# Mutations in a minibinder against a Nocardioides STAS domain-containing protein

A helical glycine, its backbone unshielded by any side chain, marked the binding site on the target, a STAS domain-containing protein from Nocardioides. Leucines and isoleucines lay beside it, and arginines added positive charge to the site.

Target sequence: MTLTVRSSMSPPTVRVQVRGDLDLFSARRVGMRIDRARQQGCHQVLVDAGGVTFVNGSALGVFIRTLRALTEESGSMQFTSVSPSFERLCALTGIDTVLGLGSLTVPETPVDRGR

Starting binder, 81 residues: SYPVFNVLFDQVEKVAKNKPEVVKLSKKVIKKIRKAGDLSPETRERIIAILQIIASPGGLTAEEIRKFLKKLRKILDEEAN

Backbone model:
Amino acid sequence: MTLTVRSSMSPPTVRVQVRGDLDLFSARRVGMRIDRARQQGCHQVLVDAGGVTFVNGSALGVFIRTLRALTEESGSMQFTSVSPSFERLCALTGIDTVLGLGSLTVPETPVDRGR
Amino acid sequence: SYPVFNVLFDQVEKVAKNKPEVVKLSKKVIKKIRKAGDLSPETRERIIAILQIIASPGGLTAEEIRKFLKKLRKILDEEAN
Repeated sequence: MTLTVRSSMSPPTVRVQVRGDLDLFSARRVGMRIDRARQQGCHQVLVDAGGVTFVNGSALGVFIRTLRALTEESGSMQFTSVSPSFERLCALTGIDTVLGLGSLTVPETPVDRGR
Repeated sequence: SYPVFNVLFDQVEKVAKNKPEVVKLSKKVIKKIRKAGDLSPETRERIIAILQIIASPGGLTAEEIRKFLKKLRKILDEEAN
């Protein structure tokens, strides 16, 4: 699934919504968007990854690098939502503690068109 | 087969080459993965994902790389027993 990234800046905060597949190349595009927002005064990053359909370890590495760069400037990166596949890979690798995922709001009933 | 392992091994060694604190450990862990027998699908997925994290360009400090390499070693030790 092709990656879609949407961002909204309200300094000092940038909100980044990510949908689709995250691999090394697509995650770099997210990282570059965040780096750009940092240069414009946004050092508090909120990532909505609830629409991520696939993720691999290379993408997680990009997010670690981005988090490290923000932390060195006294900024922050937090995930406001993660998809089940994102959460699973973080748990498998033990990276959930590094990315600060301990208090995430998990999307409830993502598909409920009940009649 | 495991062509994905060989590519990841090369990438990890390239990343570790510039970080002398972890070069020896990375070589030991790679050798251990190569010597491992059949890995469960879940264990293989864990190893691939962790190798991909380590191999991500510019991402990790030497200390972080060492922690993930030690985690790989523990995963392999558990599989062997």

All structures and effects on binding were predicted by a model, and are plausible estimates rather than measurements.

The starting binder, the first lead, met the target through helix 3, the following loop and helix 4. Each variant was made from the current lead and compared with it, and all mutations were in the binder.

## Gln52Ser and Leu60Glu

With Gln52Ser in helix 3 and Leu60Glu in the loop, predicted affinity fell sharply. Gln52 had rested against target Asn56 and Gly57 and hydrogen-bonded to the glycine's backbone; the shorter serine only touched Gly57. Binder position 60 exchanged hydrophobic contact with target Ile64 for a salt bridge to target Arg68. New loop hydrogen bonds to target Arg65 apparently did not compensate, although the loss could not be assigned to either mutation.

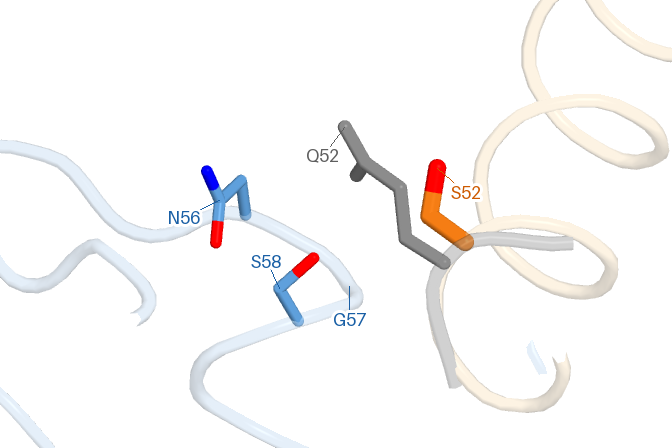
Gln52Ser, with the old side chain in gray, the new one in orange, and target Asn56, Gly57 and Ser58 in blue. Only one of the repeated predictions is pictured each time, with dashes for its possible hydrogen bonds; the text follows the consensus of the predictions, so the two can differ.

## Gln52Asn

Gln52Asn alone was disfavored by the calculation. Asparagine keeps the amide but is one methylene shorter, and it lost both the hydrogen bond to the target's Gly57 backbone and the contact with Asn56. Reaching that backbone probably required the full length of glutamine.

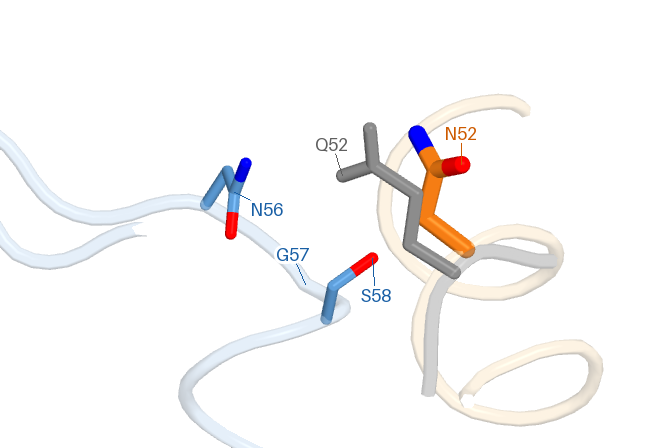
Gln52Asn beside target Asn56, Gly57 and Ser58.

## Gly58Gln

The loop mutation Gly58Gln left predicted affinity about the same. Like the glycine, the glutamine only grazed target Arg65, so the added side chain seemed to find little to do. The starting design remained the current lead.

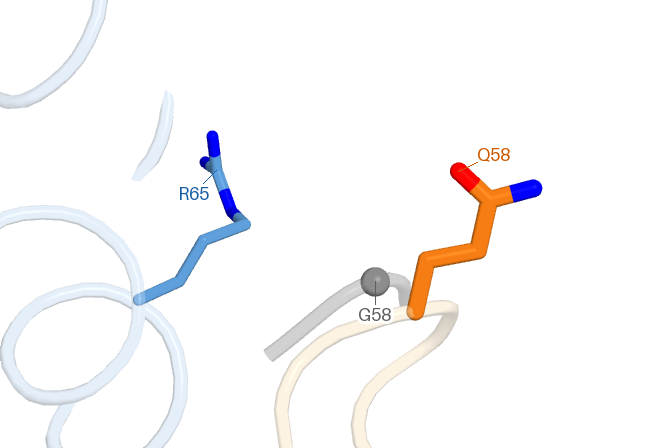
Gly58Gln near target Arg65.

## Leu60Pro

Predicted affinity rose with Leu60Pro in the loop. Leucine had lain against target Ile64, whereas proline only brushed Ile64 and Arg68, and binder Ile53 lost contact with target Ile95. The contacts therefore did not explain the gain, though proline's restricted backbone may have steadied the loop. This variant became the current lead.

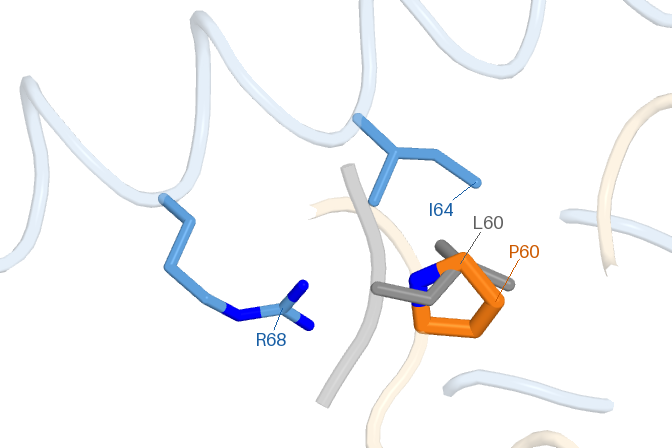
Leu60Pro with target Ile64 and Arg68.

## Ser56Ile and Glu64Leu

The calculation favored Ser56Ile in the loop together with Glu64Leu in helix 4. Serine had touched only Gly61 of the target, while isoleucine spread over Ser58, Gly61 and Val62. Binder position 64 gave up a salt bridge to target Arg68 and contact with Leu99 for a glancing approach to target Ile64. Better coverage of the flat surface around Gly61 may have helped, but the two effects were not separated. Both mutations were carried forward.

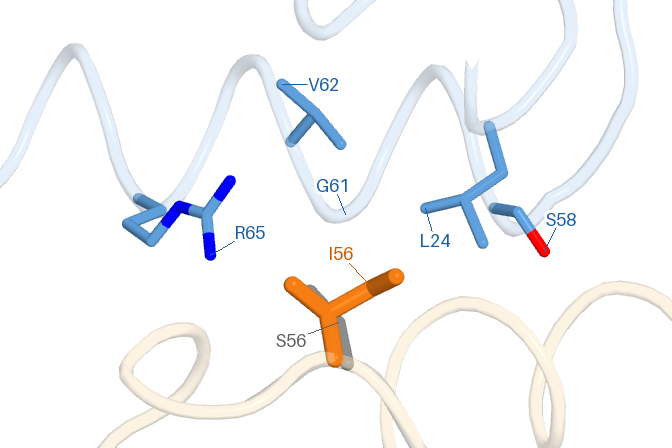
Ser56Ile among target Leu24, Ser58, Gly61, Val62 and Arg65.

## Ile47Leu

Ile47Leu in helix 3 caused a large fall in predicted affinity. Neither residue made a lasting contact with the target, yet the backbone hydrogen bonds from binder Gly58 and Gly59 to target Arg68 disappeared. Moving the side-chain branch may have altered the binder's own packing and displaced the loop.

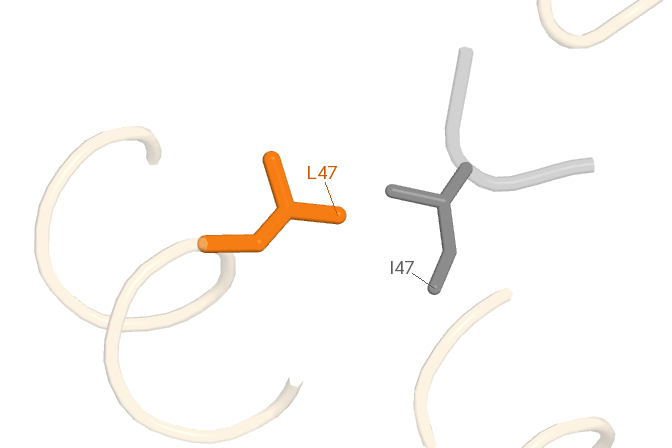
Ile47Leu, with the old binder laid onto the new pose and no target residue close enough to draw.

## Ile56Tyr and Gly58Ser

The loop pair Ile56Tyr and Gly58Ser was disfavored by the calculation. Tyrosine reached target Leu24 and Arg65 but left target Ser58. Meanwhile, the binder lost backbone hydrogen bonds from Pro57 to target Arg65 and from position 58 to target Arg68. Either mutation could have shifted the loop away from these partners.

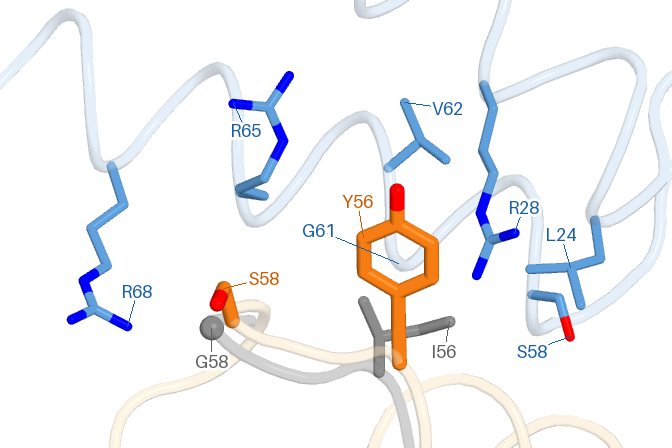
Ile56Tyr and Gly58Ser with target residues including Leu24, Gly61, Val62, Arg65 and Arg68.

## Ile30Val, Ile56Ala and Gly58Ala

When Ile30Val in helix 2 was combined with Ile56Ala and Gly58Ala, predicted affinity fell. Position 30 had no stable target contact before or after. Ala56 retained only target Gly61, and Ala58 lay against target Arg65 instead of bonding to Arg68. The hydrogen bond from binder Pro57 to target Arg65 was also lost. Reduced coverage and a disturbed loop were both plausible causes.

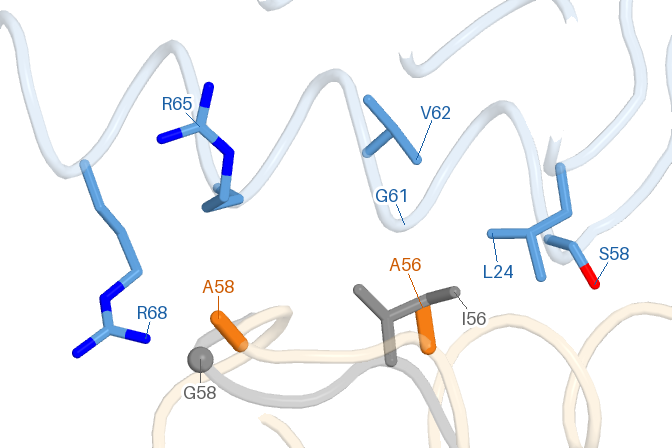
Ile56Ala and Gly58Ala with target residues including Ser58, Gly61, Val62, Arg65 and Arg68.

## Ile56Thr

Ile56Thr made no appreciable difference to predicted affinity. Threonine preserved the contacts with target Gly61 and Val62 and hydrogen-bonded to the backbone of target Ser58. Both threonine and isoleucine branch at the beta carbon, suggesting that compact shape mattered more here than a wholly nonpolar surface. The current lead kept isoleucine.

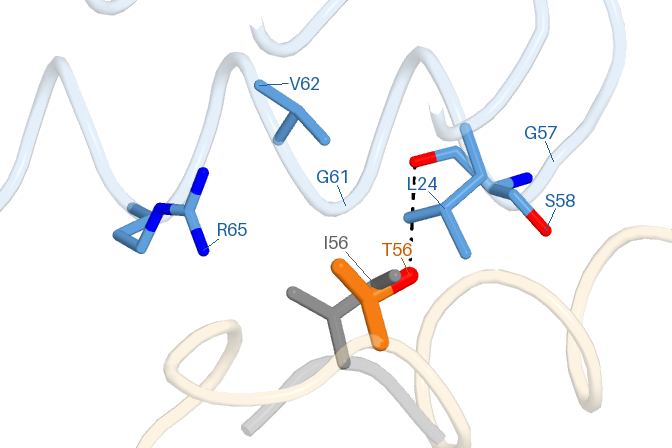
Ile56Thr with target residues including Ser58, Gly61 and Val62.

## Lys19Leu

The calculation was indifferent to Lys19Leu in helix 2. Lysine had placed a positive charge near target Arg68, and leucine made no persistent target contact. Any repulsion relieved was presumably minor, and the mutation was not retained.

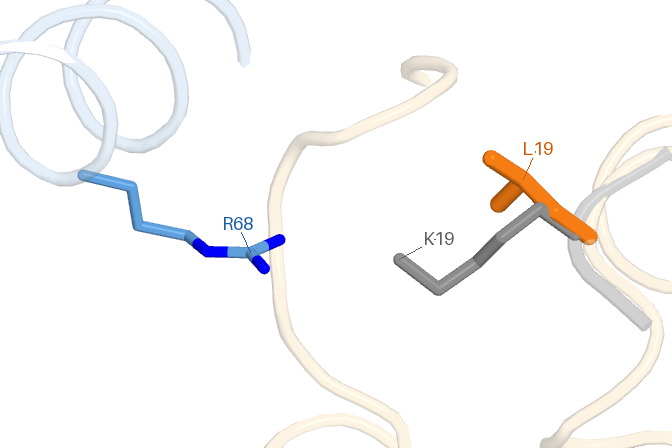
Lys19Leu and target Arg68.

## Glu45Asn and Gln52Val

Glu45Asn and Gln52Val, both in helix 3, were strongly disfavored by the calculation. The binder could not be placed reliably, so its new contacts were unknown. Chemically, neutral asparagine cannot reproduce the salt bridge from Glu45 to target Arg88, and valine's side chain cannot hydrogen-bond to the target's Gly57 backbone. Removing both polar anchors may have left the helix poorly located.

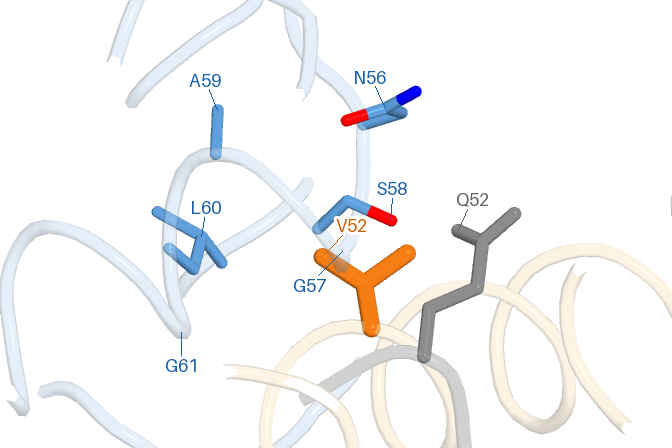
Gln52Val, with the variant laid onto the earlier design's pose beside target Asn56 through Gly61.

## Lys19Pro, Lys28Glu and Phe68Leu

Lys19Pro and Lys28Glu in helix 2, with Phe68Leu in helix 4, raised predicted affinity. Pro19 removed the charge near target Arg68, Glu28 made no regular target contact, and Leu68 skimmed target Thr93 and Ile95 where phenylalanine had skimmed only Thr93. Binder Gln52, Ile56 and Lys71 gained contacts with target Ser58, Arg65 and Gly94, respectively, although binder Gly58 lost its hydrogen bond to target Arg68.

The binder may have settled slightly differently on the site. No single mutation could be credited, and the neutral result of Lys19Leu argued against removal of that charge as the whole explanation. All three entered the current lead.

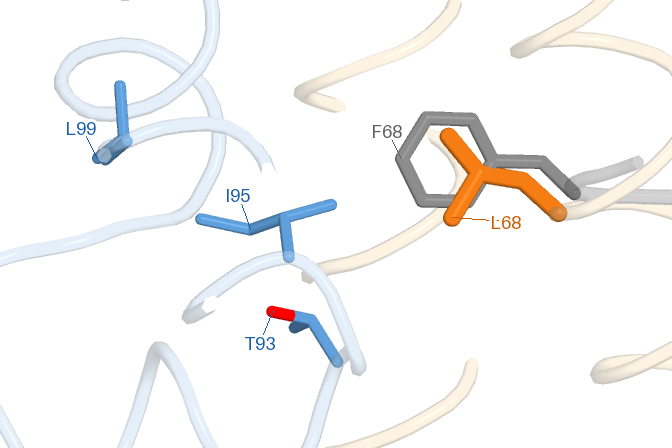
Phe68Leu near target Thr93, Ile95 and Leu99.

## Ala49Arg, Ile53Val and Lys71Arg

With Ala49Arg and Ile53Val in helix 3 and Lys71Arg in helix 4, predicted affinity dropped steeply. Ile53 had contacted target Gly57, Leu60, Thr93 and Ile95, whereas valine reached only Gly57. Arg49 leaned on target Leu89 and Leu92, and Arg71 bonded to the backbone of target Thr93, but binder Arg46 lost its hydrogen bond to the Leu92 backbone. An underfilled hydrophobic patch was a likely contributor, though the new arginines could also have been responsible.

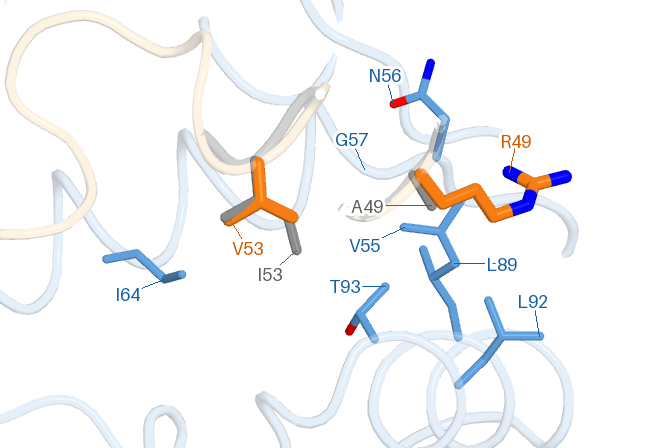
Ile53Val and Ala49Arg with target residues including Gly57, Leu89, Leu92 and Thr93.

## Ile56Trp, Pro60Ala and Lys71Gln

The combination of Ile56Trp, Pro60Ala and Lys71Gln was heavily disfavored by the calculation. Tryptophan extended to target Leu24 and Arg28, Ala60 stayed at the edge of the interface, and Gln71 traded packing against target Thr93 and Gly94 for a hydrogen bond to the Thr93 backbone. Binder Pro57 lost its bond to target Arg65, and binder Gln52 and Leu64 parted from target Ser58 and Val98. A bulky ring in a loop deprived of Pro60 may have disturbed the fit.

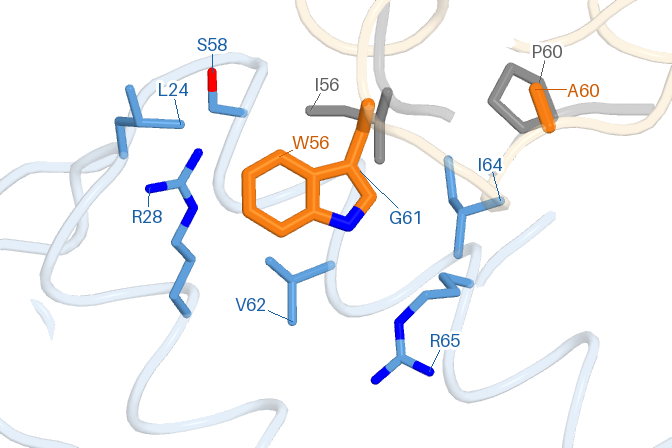
Ile56Trp and Pro60Ala with target residues including Leu24, Arg28, Ile64 and Arg65.

## Ala49Thr, Ile53Gln and Gly58Tyr

Ala49Thr, Ile53Gln and Gly58Tyr together lowered predicted affinity greatly. No dependable binding arrangement emerged. Binder Ala49 and Gly58 had made only marginal contacts, while Ile53 had sat against target Leu60 and Ile95. Burying a polar amide there would probably be costly, but its effect was not isolated.

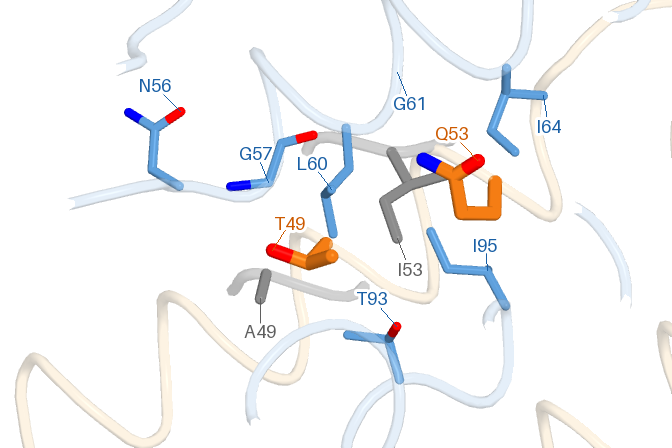
Ile53Gln and Ala49Thr with target residues including Gly57, Leu60, Thr93 and Ile95.

## Gly59Glu

The single loop mutation Gly59Glu was strongly disfavored by the calculation. The glycine backbone had hydrogen-bonded to target Arg68; glutamate instead rested against target Arg65 without forming a salt bridge. Binder Ile56 lost contact with target Val62 and Arg65, and Pro57 lost its bond to the latter. Despite the nearby positive charges, the loop seemed to need glycine's small size or backbone freedom more than an acid.

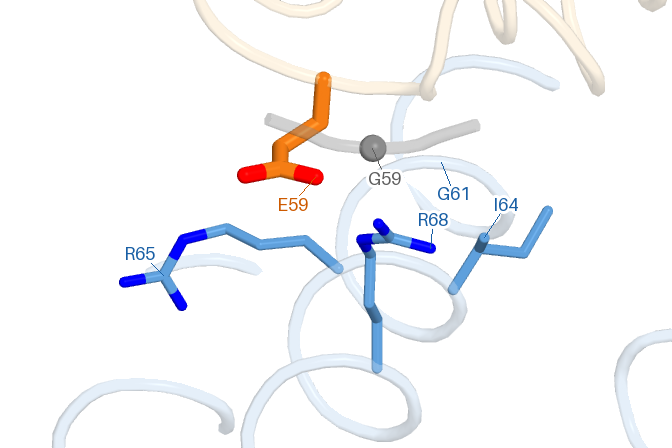
Gly59Glu beside target Gly61, Ile64, Arg65 and Arg68.

## Gln52Ser and Ile56Tyr

On pairing Gln52Ser with Ile56Tyr, predicted affinity fell. Serine again failed to bond to the target's Gly57 backbone, and tyrosine again reached target Leu24 while leaving Ser58. Binder Pro60 gained contact with target Ile64, but Pro57 lost its bond to target Arg65. The result agreed with earlier variants at both positions without distinguishing their contributions.

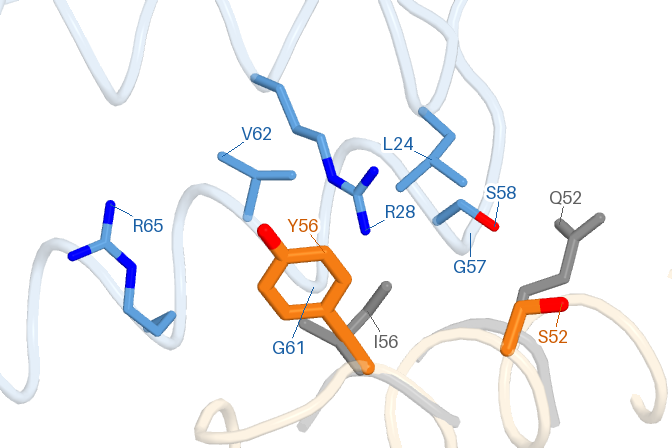
Ile56Tyr and Gln52Ser with target residues including Leu24, Gly57, Ser58 and Arg65.

## The final design

The best design carried Lys19Pro, Lys28Glu, Ser56Ile, Leu60Pro, Glu64Leu and Phe68Leu. The calculation strongly favored it over the starting binder, and its interface was predicted with confidence.

Final sequence: SYPVFNVLFDQVEKVAKNPPEVVKLSKEVIKKIRKAGDLSPETRERIIAILQIIAIPGGPTAELIRKLLKKLRKILDEEAN

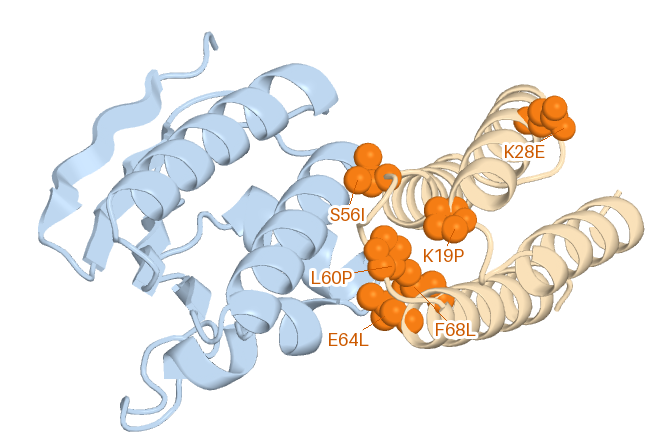
The final complex, with the target in pale blue, the binder in pale orange and side chains that differ from the start as orange spheres.

## What the predictions favored

The predictions favored a binder helix with a hydrophobic center and polar anchors. Ile53 covered the target patch formed by Gly57, Leu60, Thr93 and Ile95, with binder Ile50 also meeting Thr93, and Gln52 supplied an amide long enough to reach the Gly57 backbone. Binder Glu45 paired with target Arg88 and binder Arg46 bonded to the target's Leu92 backbone, although neither was tested alone. From helix 4, Leu64 lay against target Ile64 and Val98, and Lys71 against target Thr93 and Gly94.

In the binder's loop, the calculation preferred a compact, beta-branched isoleucine or threonine at position 56, glycine at 59 and proline at 60. Target Arg65 and Arg68 were met by the backbone of binder Pro57 and Gly59. Changes to avoid, on these predictions, were shortening Gln52, placing an acid at 59 and even the conservative Ile47Leu outside the interface. Variants with a smaller or polar residue at 53, or with alanine or an aromatic ring at 56, were also disfavored, though always in combination with other mutations.